The target is 8-oxo-dGTP diphosphatase from Actinomycetes.

Target sequence: MISANHLRGLEQEAAADGIDRLVVGAVIRNQGNVLLLERPVDDFMGGIWELPSGKVEPGEKLDAALAREVAEETGLTIETITSYLGHFDYLGGSGSLRRQLNFAITVGSTEPVILTEHVSYQWASLDGKLPVTDSVREVLRSVS

Starting minibinder, 71 residues: MTYEEQFRAIIERAKEPMREGATFEEMEERMRRTRALAREQLGTDDPEFERLFDAAFEAYGDAIRSYFRNR

Here is the predicted structure of the unmutated complex.
């Protein structure tokens, strides 16, 4: 279980590193598989598969942002944030320097998955070649 | 959006901390990170991309140096 002090430390580190916007990402496991969502083909980086993720809003704590984004994007409810899996940085469409903080989480139920903005989902095997960015692939290697 | 428009948007965003009191060292580090990420995310085999990318980021570095030289 991740502590409030650990989360504050992550926020402080990002600020010290000049990060413009925090993003949270969730690694959700079901029988050894991981939940991936497919981006719309006409969106920024369309057609790629990614972790459930989203921007932390002004004044929003990291755990609250994670719960909100998972619920909004997948309909699933977080039970526990079990561990921090590291981060990767990237430029958003506006040129902002973003840091995605990734967390292993558990959910109350793995179904139904209800999408709002993504075109499809899959519970993908970690043993196969995943259609994800190199950054996401590295995160997934850390949990396999 | 043209390469020039794309690079300008990235660079103008990356310059904002300079107006907010960032040090020269912080701006140099941000420039290096921004350039590396932009190359990784947007890079292509198009020679026009390479030419415009290099020109834009050289001008960005010059702007940082000029800004701090005059303070």
């Amino acid at each position: 279980m991740i502590s409030a002090n650990h989360l504050r430390g992550l926020e402080q580190e990002a600020a010290a590193d000049g990060i413009d916007r925090l993003v949270v990402g969730a690694v959700i496991r079901n029988q050894g598989n991981v939940l991936l969502l497919e981006r719309p083909v006409d969106d920024f980086m369309g057609g790629i598969w990614e972790l459930p993720s989203g921007k932390v809003e002004p004044g929003e704590k990291l755990d609250a942002a994670l719960a909100r984004e998972v619920a909004e994007e997948t309909g699933l409810t977080i039970e526990t944030i079990t561990s921090y899996l590291g981060h990767f940085d990237y430029l958003g469409g506006s040129g902002s320097l973003r840091r995605q903080l990734n967390f292993a989480i558990t959910v109350g139920s793995t179904e139904p998955v209800i999408l709002t903005e993504h075109v499809s989902y899959q519970w993908a095997s970690l043993d196969g070649k995943l259609p994800v960015t190199d950054s996401v692939r590295e995160v997934l290697r850390s949990v396999s | 959006m043209t390469y020039e428009e794309q690079f300008r948007a990235i660079i103008e965003r990356a310059k904002e901390p300079m107006r907010e009191g960032a040090t020269f060292e912080e701006m140099e580090e941000r420039m290096r990170r921004t350039r590396a990420l932009a190359r990784e995310q947007l890079g292509t085999d198009d020679p026009e991309f390479e030419r415009l990318f290099d020109a834009a980021f050289e001008a960005y570095g010059d702007a940082i140096r000029s800004y701090f030289r005059n303070r």

However plausible they look, the structures and binding effects described here are computed predictions, not measurements.

## Positions 9 and 10

Does Ala9Leu + Ile10Ser make the binder–target association less stable? Yes, it is predicted to become far less stable, so the starting sequence remains the working design.

In the binder's first helix, Ala9 grazes target Ser94, while Ile10 lightly touches target Leu91 and Gly95. The mutant cannot be placed reliably on the target. Leucine may crowd the loop, or serine may remove useful hydrophobic bulk, but the two effects cannot be separated.

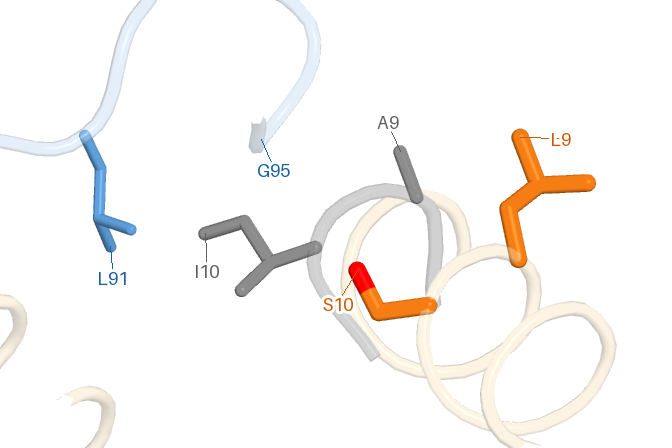
Ala9Leu + Ile10Ser is laid onto the earlier design's pose, with old side chains in gray, new ones in orange and target Leu91 and Gly95 in blue. Here and below, any dashes link polar atoms that lie close in one sampled model; only those that persist from model to model count as bonds in the text.

## Position 26

What does Glu26Gln do to binding? It strengthens predicted binding, and this mutant becomes the working design.

Position 26 lies in the binder's second helix, where neither side chain keeps a lasting contact with the target, so contacts do not explain the gain. Removing a negative charge might ease the approach to a site that includes target Asp17 and Asp20.

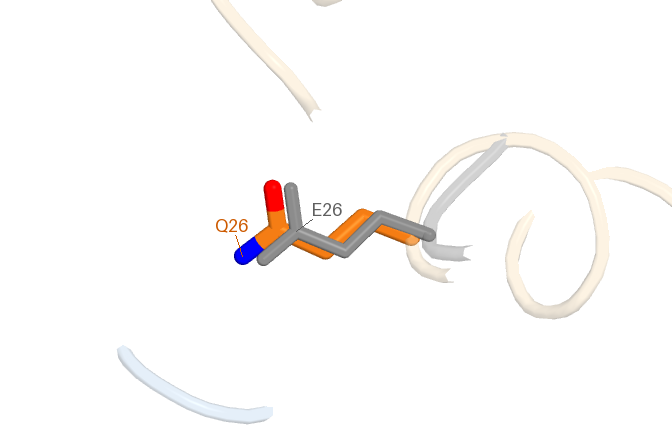
Glu26Gln is shown with no target residue close enough to draw.

## Position 37

Briefly: Leu37Met and binding? The mutation greatly impairs it in the prediction, and leucine stays.

Leu37, in the binder's second helix, rests against the target strand formed by Asp89, Tyr90 and Leu91. Methionine keeps those partners and also reaches target Leu97, which loses its contact with binder Arg30. The contacts alone hardly account for so large a drop, though branched leucine may fit this surface better than a longer, more flexible chain.

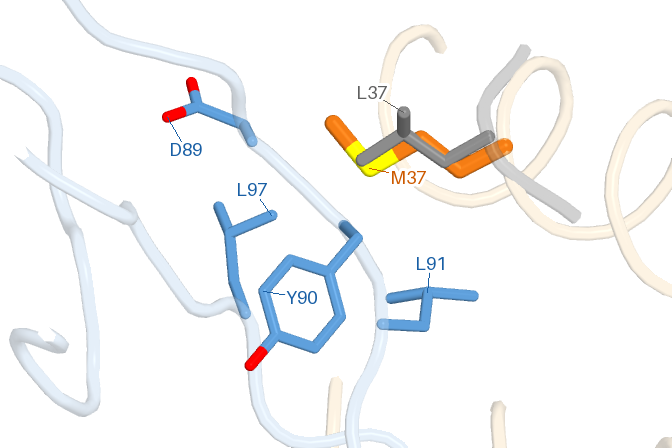
Leu37Met is shown with target Asp89, Tyr90, Leu91 and Leu97.

## Positions 10 and 37

Is binding lost with Ile10Leu + Leu37Arg? Yes, predicted binding declines sharply, and neither mutation is kept.

Binder Ile10 and Leu37 both lie against target Leu91 in the working design, whereas the mutant has no dependable bound arrangement. A long, charged arginine plausibly disrupts this hydrophobic packing, even with target Asp89 nearby. The altered branching at position 10 could also contribute.

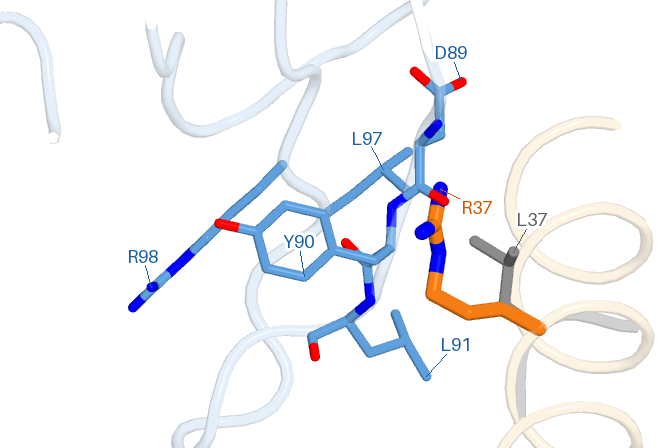
Leu37Arg is overlaid on the earlier design's pose beside target Asp89, Tyr90, Leu91, Leu97 and Arg98.

## Position 31

If the working design acquired Met31Q's glutamine (Met31Gln), which way would binding move? Probably nowhere; the prediction stays about level, and Met31 is retained.

Neither residue at this second-helix position engages the target steadily. Exchanging a hydrophobic side chain for a polar one of similar length seems to be tolerated here.

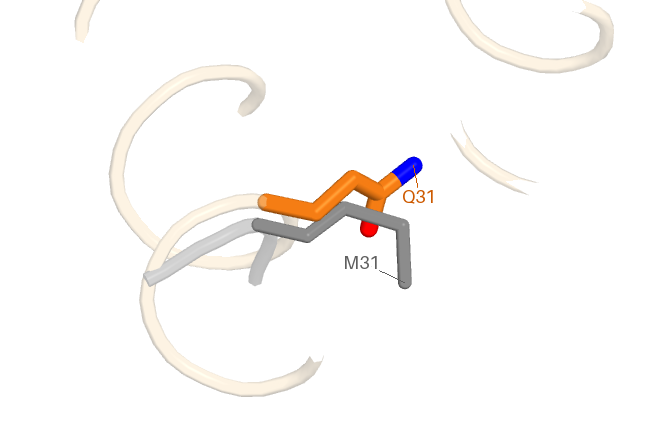
Met31Gln appears without any target residue in drawing range.

## Positions 34 and 54

Does Thr34Val + Asp54Asn make the association less stable? No, the modelled association becomes more stable, and both mutations join Glu26Gln in the working design.

Thr34, in the binder's second helix, only brushes target Leu91. Valine has a methyl in place of the hydroxyl and settles against that leucine, a natural hydrophobic pairing. Binder Arg30 also gains a hydrogen bond to the backbone of target Gly18 while giving up contact with target Leu97.

Position 54, in the third helix, has no persistent target partner before or after, but it does shed a negative charge. Either mutation, or both, could be responsible for the gain.

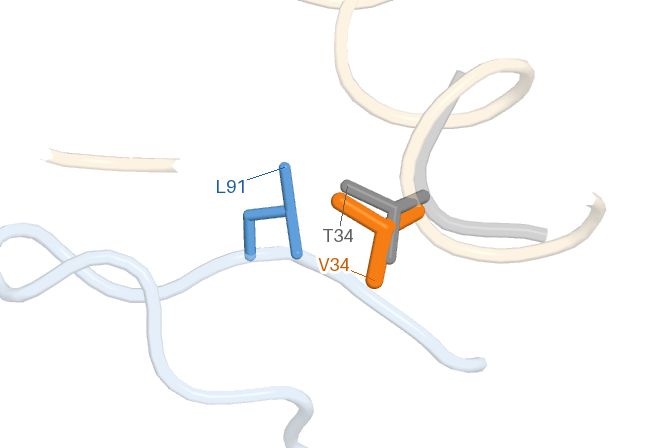
Thr34Val is shown next to target Leu91.

## Position 37

What does Leu37Phe do to binding? It weakens computed binding severely and is set aside.

Binder Leu37 covers target Asp89, Tyr90 and Leu91. Phenylalanine holds on to the first two but trades Leu91 for target Leu97. The rigid ring probably cannot sit where leucine does, which suggests that being hydrophobic is not enough at this position.

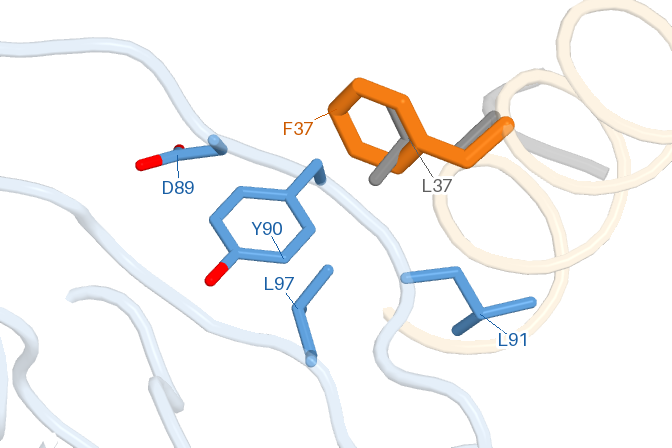
Leu37Phe appears among target Asp89, Tyr90, Leu91 and Leu97.

## Position 42

Briefly: Leu42Tyr and binding? No notable effect is predicted, so the working design keeps Leu42.

This leucine in the binder's second helix has no regular contact with the target. The longer tyrosine just reaches target Leu91 and Gly92, apparently too glancing a touch to matter.

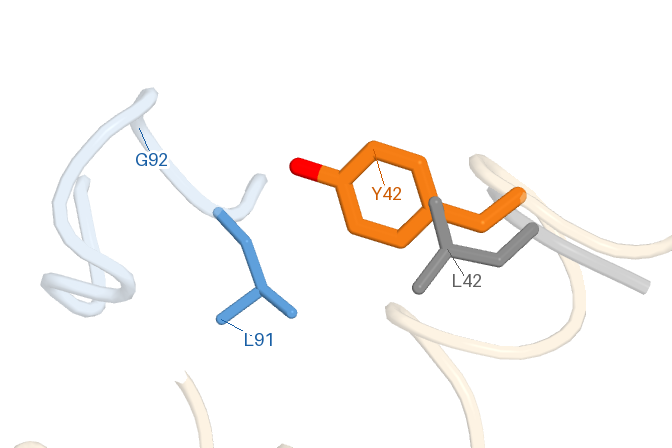
Leu42Tyr is shown with target Leu91 and Gly92.

## Position 37

Is binding lost with Leu37Tyr? Yes, it is expected to decline steeply, and the working design is unchanged.

Of the leucine's target partners, tyrosine keeps Asp89 and Leu91 but loses Tyr90, and it picks up Leu97. Methionine, phenylalanine and tyrosine all extend to Leu97 and all fare much worse, so the space against this strand may be too tight for a longer side chain.

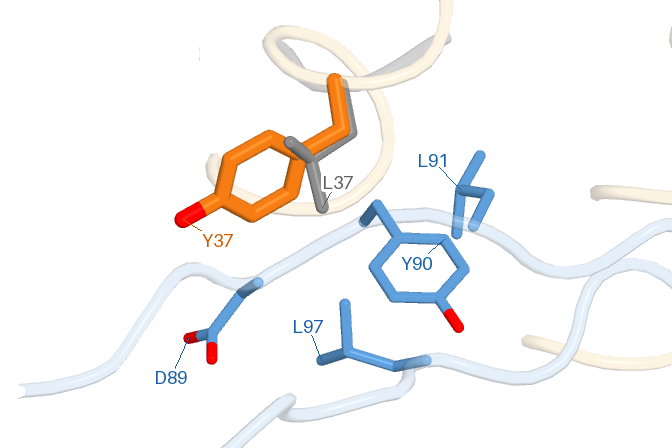
Leu37Tyr is drawn alongside target Asp89, Tyr90, Leu91 and Leu97.

## Positions 30 and 37

Suppose the working design acquires Arg30Glu + Leu37Val: which way would binding move? Far downward, according to the prediction, so the pair is dropped.

Arg30, in the binder's second helix, forms a salt bridge with target Asp20 and a hydrogen bond to the backbone of target Gly18. No convincing complex emerges for the mutant. Glutamate would face Asp20 with a like charge, and valine may be too short to cover the strand as Leu37 does. How the loss divides between them is unknown.

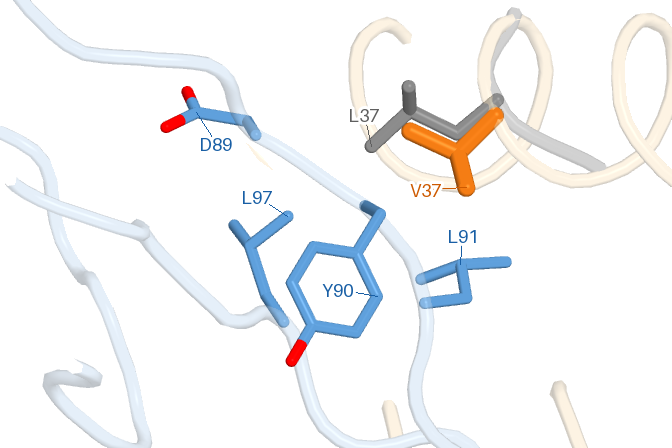
Leu37Val is placed on the earlier design's pose with target Asp89, Tyr90, Leu91 and Leu97.

## Positions 13 and 38

Does Arg13Val + Ala38Leu make the association less stable? Yes, its computed stability falls, and neither mutation is carried forward.

From the binder's first helix, Arg13 lies along target Asp20, Gly95 and Ser96 and makes a salt bridge with Asp20. Valine retains only the Gly95 contact. In the second helix, Leu38 presses against target Leu91, which alanine scarcely reaches. The lost reach at position 13 may outweigh that added packing, or the leucine may itself crowd the interface.

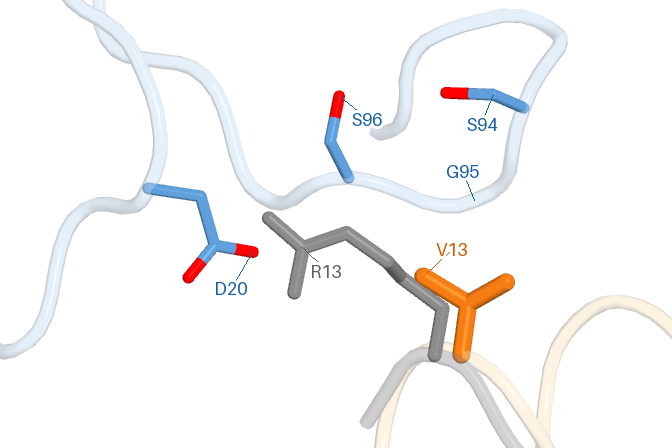
Arg13Val is shown with target Asp20, Ser94, Gly95 and Ser96.

## Position 3

What does Tyr3Asp do to binding? It weakens predicted binding, so Tyr3 stays.

This position is near the start of the binder's first helix, and neither residue holds a contact with the target, leaving the result without a direct explanation. Added negative charge or poorer packing within the binder are possibilities.

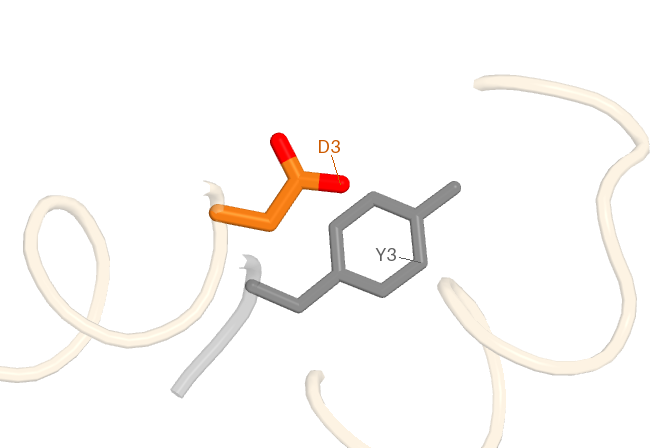
Tyr3Asp is shown with no target residue near enough to include.

## Position 41

Briefly: Gln41Asp and binding? The mutation badly impairs modelled binding and is not kept.

Gln41, in the binder's second helix, leans on target Leu91 and hydrogen-bonds to its backbone. With aspartate, the binder's placement becomes uncertain. The shorter side chain probably cannot span the same gap, and its carboxylate lacks the amide's ability to donate a hydrogen bond.

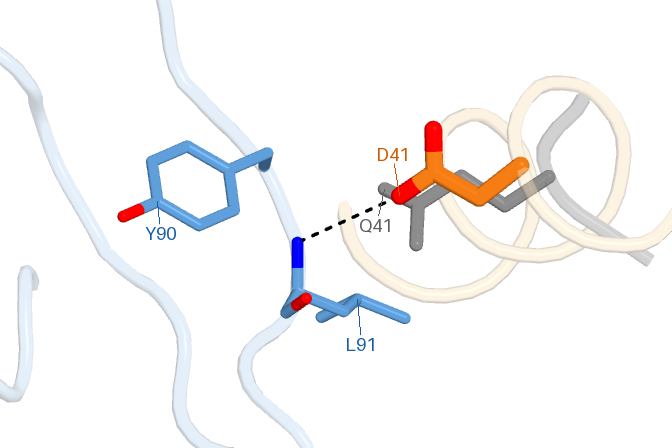
Gln41Asp is superimposed on the earlier design's pose near target Tyr90 and Leu91.

## Position 17

Is binding lost with Pro17Val? No, a gain is predicted, and Val17 enters the working design.

Pro17 sits in the binder's first helix without a steady target partner, while valine makes faint contact with target Asp20. Binder Ala9 now nestles against target Ser94, and binder Arg13 leaves target Ser96. Proline lacks the backbone NH that helices use for hydrogen bonding, so the benefit may come from a more regular helix as much as from the new contact.

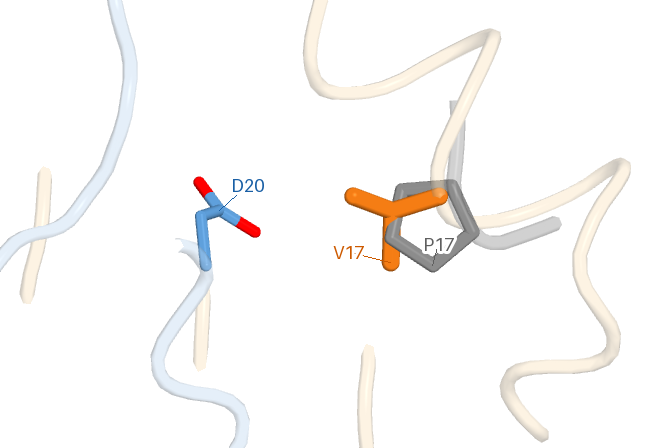
Pro17Val is shown beside target Asp20.

## Position 41

If the working design took on Gln41Arg, which way would binding move? Downward, the prediction says, and glutamine remains.

Binder Gln41 contacts target Tyr90 and Leu91 and bonds to the Leu91 backbone. Arginine merely skims Leu91, without the hydrogen bond. Since a shorter acid and a longer base both do worse, the strand seems to suit a neutral amide of glutamine's length.

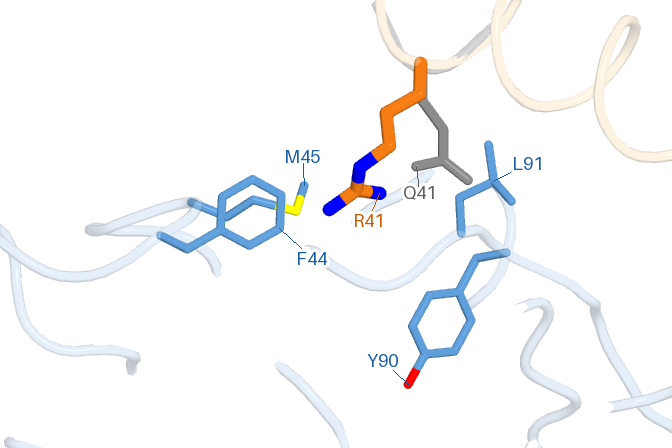
Gln41Arg appears with target Phe44, Met45, Tyr90 and Leu91.

## Position 30

Does Arg30Met make the association less stable? Yes, it is computed to be much less stable, and Arg30 is retained.

The mutant yields no trustworthy placement on the target. Methionine has much of arginine's length, but it can supply neither the salt bridge to target Asp20 nor the hydrogen bond to the backbone of target Gly18. Because nothing else is mutated, this points to arginine's charged tip as an anchor on the target loop.

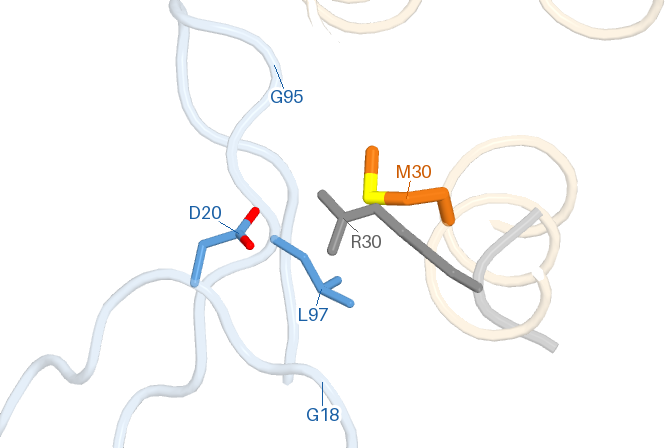
Arg30Met is laid onto the earlier design's pose with target Gly18, Asp20, Gly95 and Leu97.

## Position 13

What does Arg13Tyr do to binding? Nothing notable; predicted binding holds about steady, and the working design keeps Arg13.

Tyrosine gives up the salt bridge but still lies against target Asp20 and Gly95, and it adds target Ser96. Elsewhere, binder Ala9 loses its packing with target Ser94, and binder Arg30 its hydrogen bond to target Gly18. The ring's broad surface may offset these losses, suggesting that reach matters more than charge at position 13.

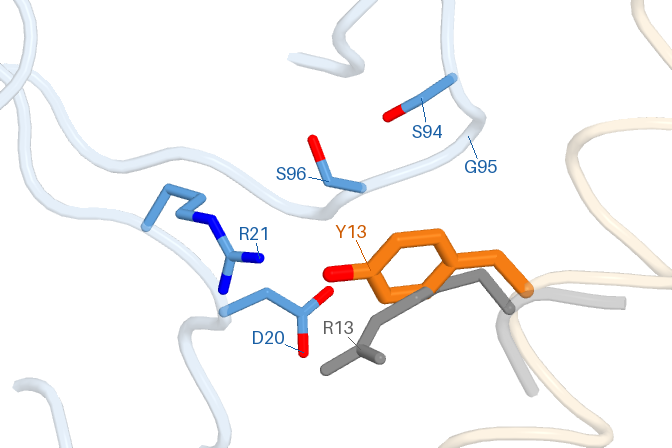
Arg13Tyr is shown with target Asp20, Arg21, Ser94, Gly95 and Ser96.

## The resulting design

Which design comes out best? It is the one carrying Pro17Val + Glu26Gln + Thr34Val + Asp54Asn, which has a confidently modelled interface and is predicted to bind far better than the start.

Final sequence: MTYEEQFRAIIERAKEVMREGATFEQMEERMRRVRALAREQLGTDDPEFERLFNAAFEAYGDAIRSYFRNR

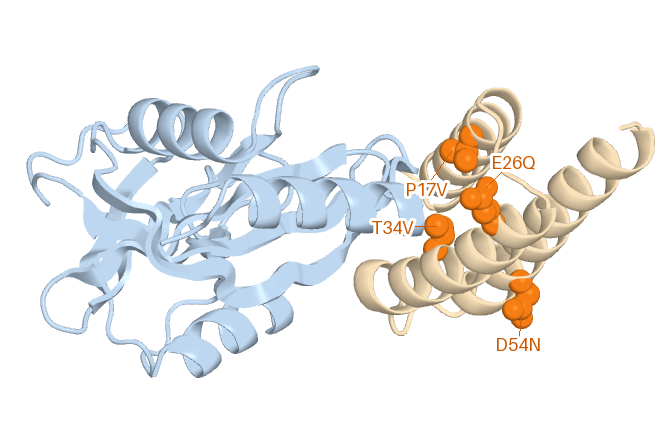
The whole final complex shows the target in pale blue and the binder in pale orange, with side chains that differ from the start as orange spheres.

What does this target want from a binder? The predictions favor a helix fitted closely to the target strand from Asp89 to Leu91. On the binder, that means leucine at 37, glutamine at 41 for the backbone hydrogen bond, and probably a small hydrophobic residue at 34, although valine there is tested only together with Asp54Asn.

At target Asp20, they favor a salt bridge from binder Arg30, supported by a large side chain at 13, either arginine or tyrosine. Binder Ala9 adds packing against target Ser94. Around the edges, valine is preferred to proline at 17, and glutamine to glutamate at 26. Binder Arg33 remains near the like-charged target Arg99, with untested consequences.

The predictions argue against longer or aromatic side chains at 37, charged replacements at 41, loss of the positive charge at 30 and aspartate at 3. Touching more of the target is not enough: the side chain's shape and chemistry have to suit the spot.